# Nanobody variants against a sigma 54-interacting transcriptional regulator

Target, from Enterobacteriaceae: LNVLISGETGTGKELVAKAIHEASPRAVNPLVYLNCAALPESVAESELFGHVKGAVTGAISNRSGKFEMADNGTLFLDEIGELSLALQAKLLRVLQYGDIQRVGDDRSLRVDVRVLAAT

Starting nanobody, numbered sequentially: EVQLVESGGGLVQAGGSLRLSCVASGIIFGDGANAWYRQPPGNERDWVATISDSGTASADSVKGRFTVSRDNAKNTLYLQMNSLEPEDTATYYCWDTYERIWGQGTLVTVSS

The predicted pose of the binder on its target:
């Protein structure tokens, strides 16, 4: 079940996210962090979903995204409001259907990820 | 037809080392993420380490002691386990993210 964490800026939200993960059935599985405010918007999609070689300027190799690294576990997205509305919509579709596509790839990859989001 | 087969488990004394292997058939490693999990006796399956195009990650309990690697030419995932502790006793499983399949497991027993 996905969770929104609300509160002031600071390290407390990461500790709450860790506590939620450790209290959950996924406690023994990966916990992956991504701070959305720390990313240039141009790279944020690739960080989340990965890309295939040649998909964007500068993509000299395939790259796995954070959703792939968090499979079977939990992905904590801090400052989720910093994502563009287009990326937020894409994220909602991933939460709804459980599939991702690497940038530049038409094939879907199934993931099982619990998302914790913070503002 | 898709199959992951782990090997290299066994009995080892605390402080010792083992290298686990997972050979894939019917699929090719290297397109996605591959992982090791372990199931201690009477407990749930725990994540150990993951390797992908983006690098590696490990559970805090094994960080610094276990190293995951992949040899795509041999279609094989490895787990180098050093400084083994009795708490590392478990059946170790290979996982493939694209096919979402497990291997059959290999038992590691660490005696004190």
């Amino acid at each position: 079940l996905n969770v929104l964490i609300s509160g002031e800026t600071g390290t407390g939200k990461e500790l709450v996210a860790k506590a939620i993960h450790e209290a959950s059935p996924r406690a023994v599985n990966p916990l992956v962090y991504l701070n959305c405010a720390a990313l240039p918007e141009s790279v944020a999609e690739s960080e989340l979903f990965g890309h295939v070689k040649g998909a964007v300027t500068g993509a000299i190799s395939n790259r796995s995204g954070k959703f792939e690294m968090a499979d079977n576990g939990t992905l904590f997205l801090d400052e989720i409001g910093e994502l563009s509305l287009a990326l937020q919509a894409k994220l909602l579709r991933v939460l709804q259907y459980g599939d991702i596509q690497r940038v530049g790839d038409d094939r879907s990859l199934r993931v099982d990820v619990r998302v914790l989001a913070a503002t | 037809e898709v199959q992951l087969v782990e090997s290299g488990g066994g009995l080892v004394q605390a402080g010792g080392s083992l290298r686990l292997s997972c050979v894939a058939s019917g699929i090719i490693f290297g397109d996605g993420a591959n992982a090791w999990y372990r199931q201690p006796p009477g407990n749930e399956r725990d994540w150990v380490a993951t390797i992908s195009d983006s690098g590696t990650a490990s559970a805090d309990s094994v960080k610094g002691r276990f190293t995951v690697s992949r040899d795509n030419a041999k279609n094989t995932l490895y787990l180098q386990m050093n400084s083994l502790e009795p708490e590392d006793t478990a059946t170790y499983y290979c996982w493939d993210t694209y096919e979402r399949i497990w291997g059959q497991g290999t038992l590691v027993t660490v005696s004190s």

All structures and binding outcomes here come from computation, not experiment.

## Variant 1

Problem: Does D53→N + S54→D gain or lose predicted affinity?

Solution: It loses affinity. In the starting baseline, CDR2's D53 forms a salt bridge with target R102, and S54 hydrogen-bonds to target S64's backbone. Asparagine lacks the bridging charge, but no reliable pose emerges to separate the mutations' effects.

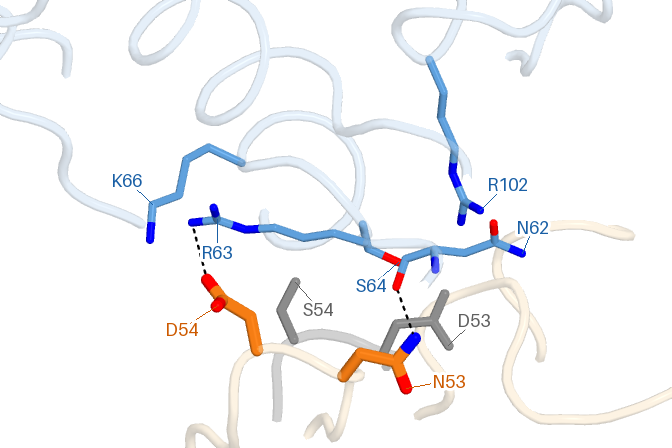
D53→N + S54→D near target R63, S64 and R102, with old side chains gray, new ones orange and target residues blue. Here and below, any dashes link polar atoms that lie close in one sampled model; the text follows the consensus of the predictions, so the two can differ.

## Variant 2

Problem: Is predicted binding stronger or weaker with T50→L + W95→Q?

Solution: Much weaker. CDR2's T50 rests against target M69, while CDR3's W95 grazes target D71 and N72. Leucine may crowd the methionine, though the variant's placement is uncertain.

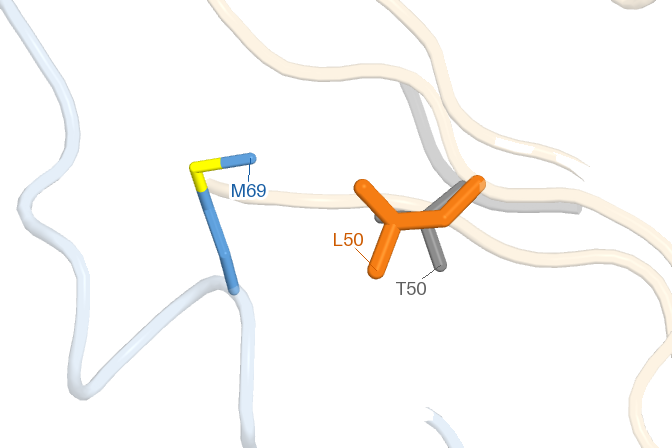
T50→L beside target M69.

## Variant 3

Problem: How does S52→K + Y98→S change predicted affinity?

Solution: It lowers it sharply, leaving no dependable pose. CDR2's S52 skims target S64 and M69, where lysine may not fit. In CDR3, serine removes the ring lying against target L109.

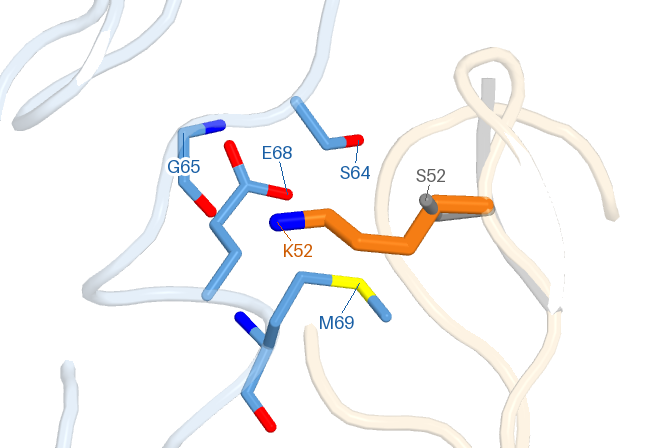
S52→K, overlaid on the baseline pose, near target S64 and M69.

## Variant 4

Problem: Does S52→G + G55→A gain or lose modelled affinity?

Solution: It gains greatly and becomes the baseline. In CDR2, G52 still skims target S64 and M69, and A55 newly brushes M69. Binder D53 gains hydrogen bonds to target S64, while binder S54 loses its bond there and D31 its bond to target R102. Relocating the flexible glycine may help the loop settle.

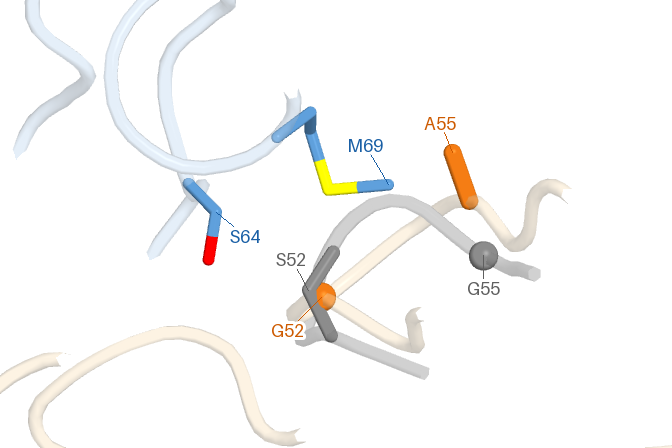
S52→G + G55→A near target S64 and M69.

## Variant 5

Problem: Is computed binding stronger or weaker with F29→L + S58→Y?

Solution: Stronger, so both mutations join the baseline. Neither position, in CDR1 and CDR2 respectively, steadily touches the target before or after. Binder A55 now nestles against target M69, while D53 loses some bonds to target S64. Any benefit seems indirect.

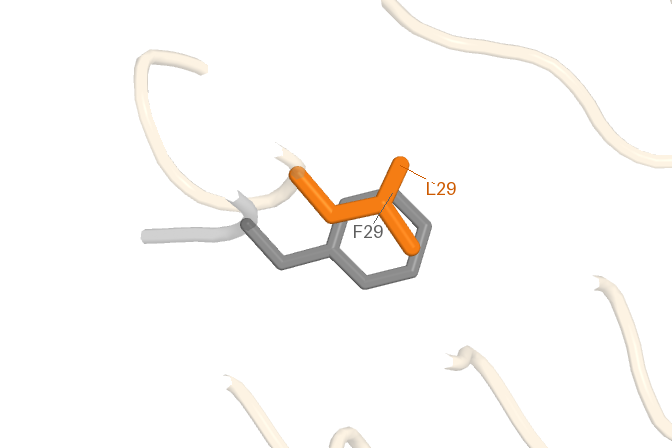
F29→L, with no target residue close enough to draw.

## Variant 6

Problem: How does D31→Q + T97→S change expected affinity?

Solution: It raises it, and both mutations carry forward. CDR1's position 31 trades a salt bridge with target R107 for a hydrogen bond through its own backbone. CDR3's position 97 loosens against target D71, and binder S54 gains a bond to target N62's backbone. These exchanges do not clearly explain the gain.

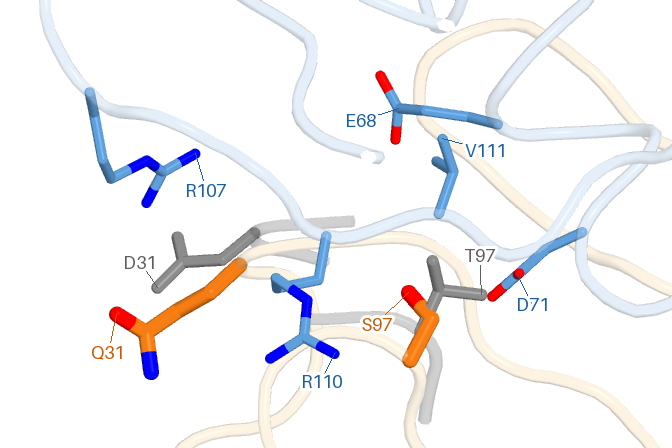
D31→Q + T97→S near target D71, R107 and R110.

## Variant 7

Problem: Does Q31→W + T50→V gain or lose predicted affinity?

Solution: It loses heavily, with no trustworthy pose. Tryptophan adds bulk where CDR1 meets target R107, and valine removes CDR2's threonine hydroxyl near target M69. Either could be responsible.

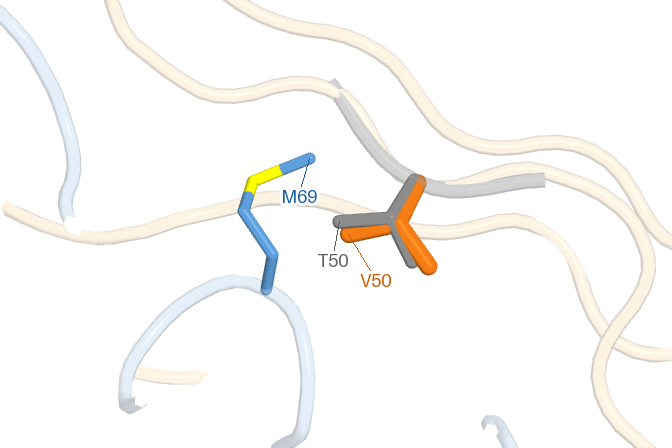
T50→V, overlaid on the baseline pose, beside target M69.

## Variant 8

Problem: Is modelled binding stronger or weaker with S97→R + Y98→G?

Solution: Much weaker. In CDR3, R97 gains a salt bridge with target D71 and bonds to target R110's backbone, but binder R100 loses its own bond there. Glycine also gives up target L109. The new charge pair apparently cannot offset the losses.

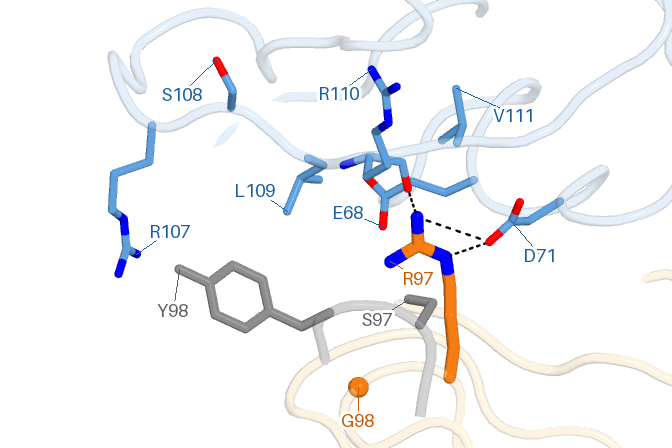
S97→R + Y98→G near target D71, L109 and R110.

## Variant 9

Problem: How does S54→T + Y98→S change predicted affinity?

Solution: It lowers it sharply. CDR2's S54 hydrogen-bonds to target S61 and N62 and leans on R63, whereas threonine only grazes them. CDR3's S98 scarcely reaches target L109, plausibly sacrificing hydrophobic contact.

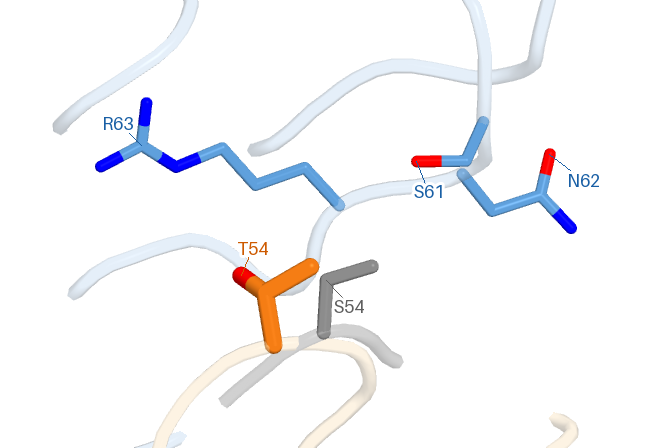
S54→T near target S61, N62 and R63.

## Variant 10

Problem: Does D53→N + A57→T gain or lose computed affinity?

Solution: It loses affinity. CDR2's N53 keeps the backbone bonds to target S64, but the salt bridge with target R102 becomes a hydrogen bond. Position 57 still just brushes target M69, making the lost charge the likelier cause.

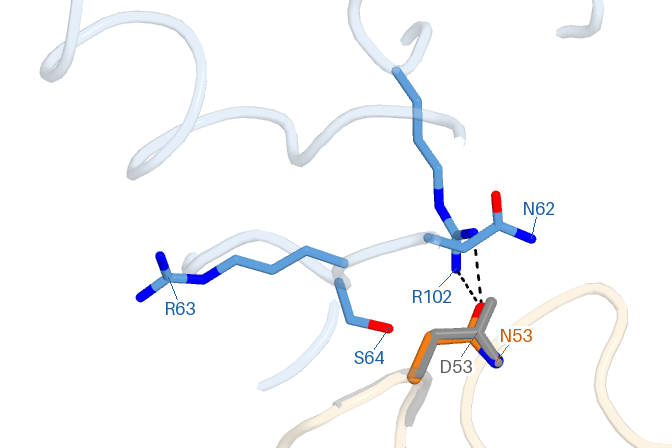
D53→N near target S64 and R102.

## Variant 11

Problem: Is expected binding stronger or weaker with Y98→S + R100→Y?

Solution: Much weaker. CDR3's R100 forms a salt bridge with target D71 and hydrogen-bonds to target N72 and R110's backbone. Uncharged tyrosine manages only a hydrogen bond to D71, and S98 loses target L109. Both losses probably matter.

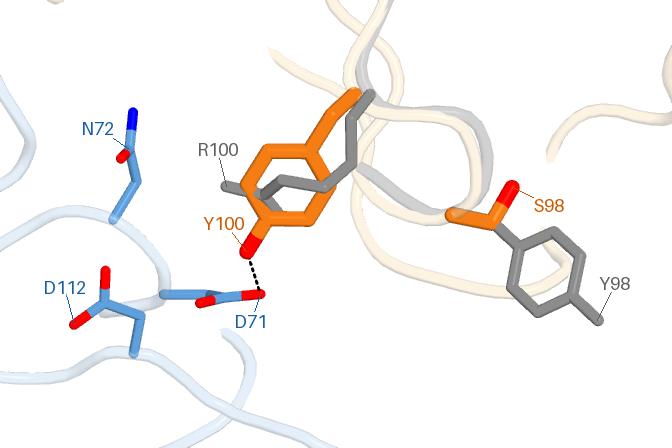
Y98→S + R100→Y near target D71 and N72, with the baseline overlaid on the variant's pose.

## Variant 12

Problem: How does S54→H + T56→I change modelled affinity?

Solution: It leaves it about unchanged, and the baseline stays. CDR2's H54 gives up bonds to target S61 and N62 but lies against target R63, bonding to it through the binder backbone. Position 56 still grazes target M69. Serine's bonds therefore seem replaceable.

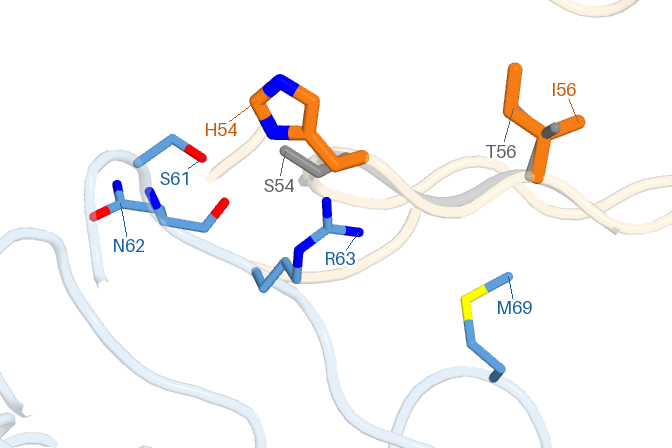
S54→H + T56→I near target S61, N62, R63 and M69.

## Variant 13

Problem: Does G52→Y + Y98→V gain or lose predicted affinity?

Solution: It loses heavily and cannot be placed reliably. Tyrosine may overfill CDR2's space near target S64 and M69, while valine in CDR3 may be too short to cover target L109.

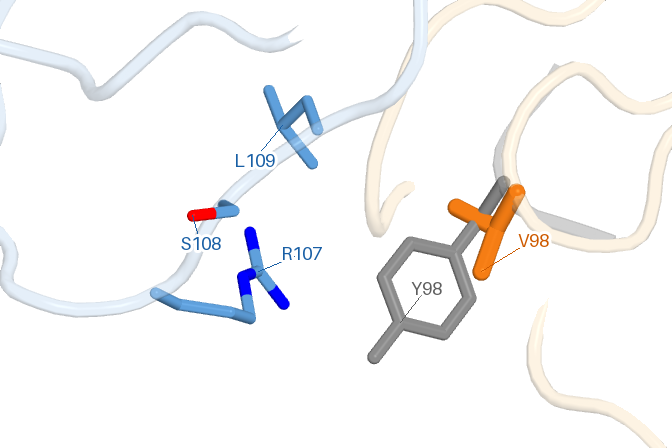
Y98→V, overlaid on the baseline pose, near target L109.

## Variant 14

Problem: Is computed binding stronger or weaker with S54→Y + A57→Y?

Solution: Much weaker. In CDR2, Y57 gains contacts with target V32, K66 and M69, but Y54 keeps only target R63, and binder A55 no longer presses on M69. Two large rings may displace the loop.

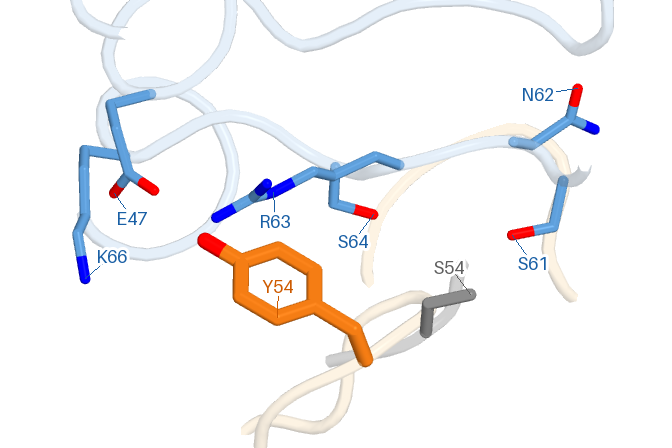
S54→Y near target S61, N62 and R63.

## Variant 15

Problem: How does S54→Y + W95→L change expected affinity?

Solution: It lowers it sharply. CDR2's Y54 rests on target S61 without serine's hydrogen bonds. CDR3's L95 brushes target N72 but no longer D71. Tyrosine may fit poorly, or tryptophan may support the nanobody's shape.

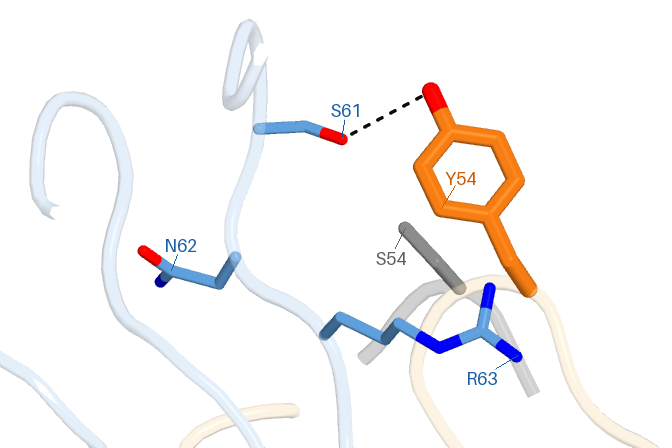
S54→Y beside target S61, N62 and R63.

## Variant 16

Problem: Does D53→Q + R100→I gain or lose modelled affinity?

Solution: It loses heavily, and no convincing pose remains. The mutations remove the charges pairing CDR2 with target R102 and CDR3 with target D71, a plausible cause.

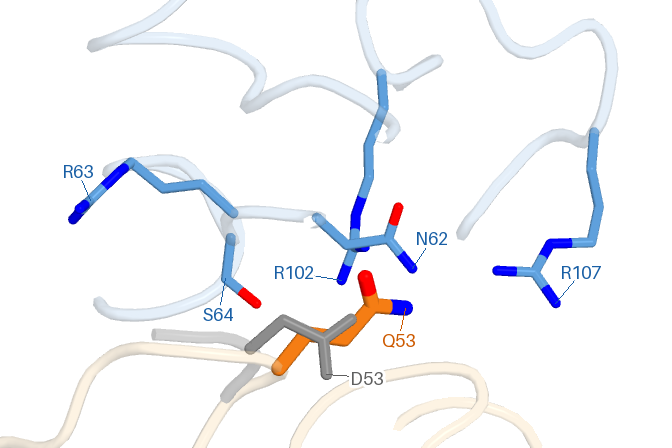
D53→Q, overlaid on the baseline pose, near target S64 and R102.

## What the target wants

Variant 6 is the best design, with a confidently modelled interface and far stronger predicted binding than the start. It carries F29→L + D31→Q + S52→G + G55→A + S58→Y + T97→S.

Final sequence: EVQLVESGGGLVQAGGSLRLSCVASGIILGQGANAWYRQPPGNERDWVATIGDSATAYADSVKGRFTVSRDNAKNTLYLQMNSLEPEDTATYYCWDSYERIWGQGTLVTVSS

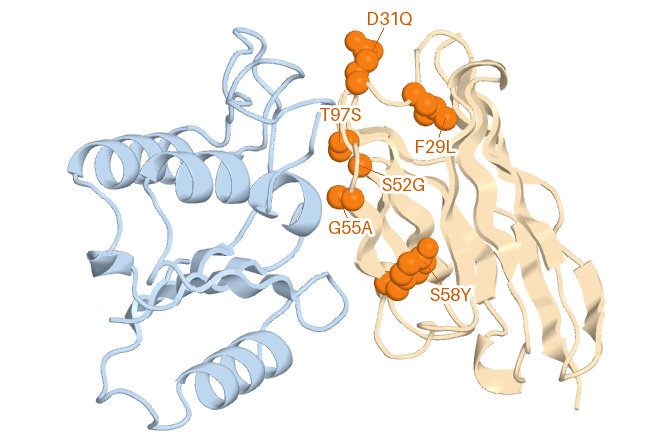
The final complex, with the target pale blue, the binder pale orange and changed side chains as orange spheres.

The predictions favor two charge pairs: binder D53 with target R102, and binder R100 with target D71. They also favor aromatic Y98 against target L109, and a compact CDR2, with glycine at 52 and T50 and A55 against target M69. Binder position 54 accepts serine or histidine beside target R63. The untested framework residues Y37 and W47 supply contacts with target N72 and V28 to P30, respectively.

The predictions argue against neutralizing binder positions 53 or 100, shrinking 98, replacing T50 or W95, and placing bulky residues at 52 or tyrosine at 54. Because every mutation came with a partner, these single-position preferences remain inferences.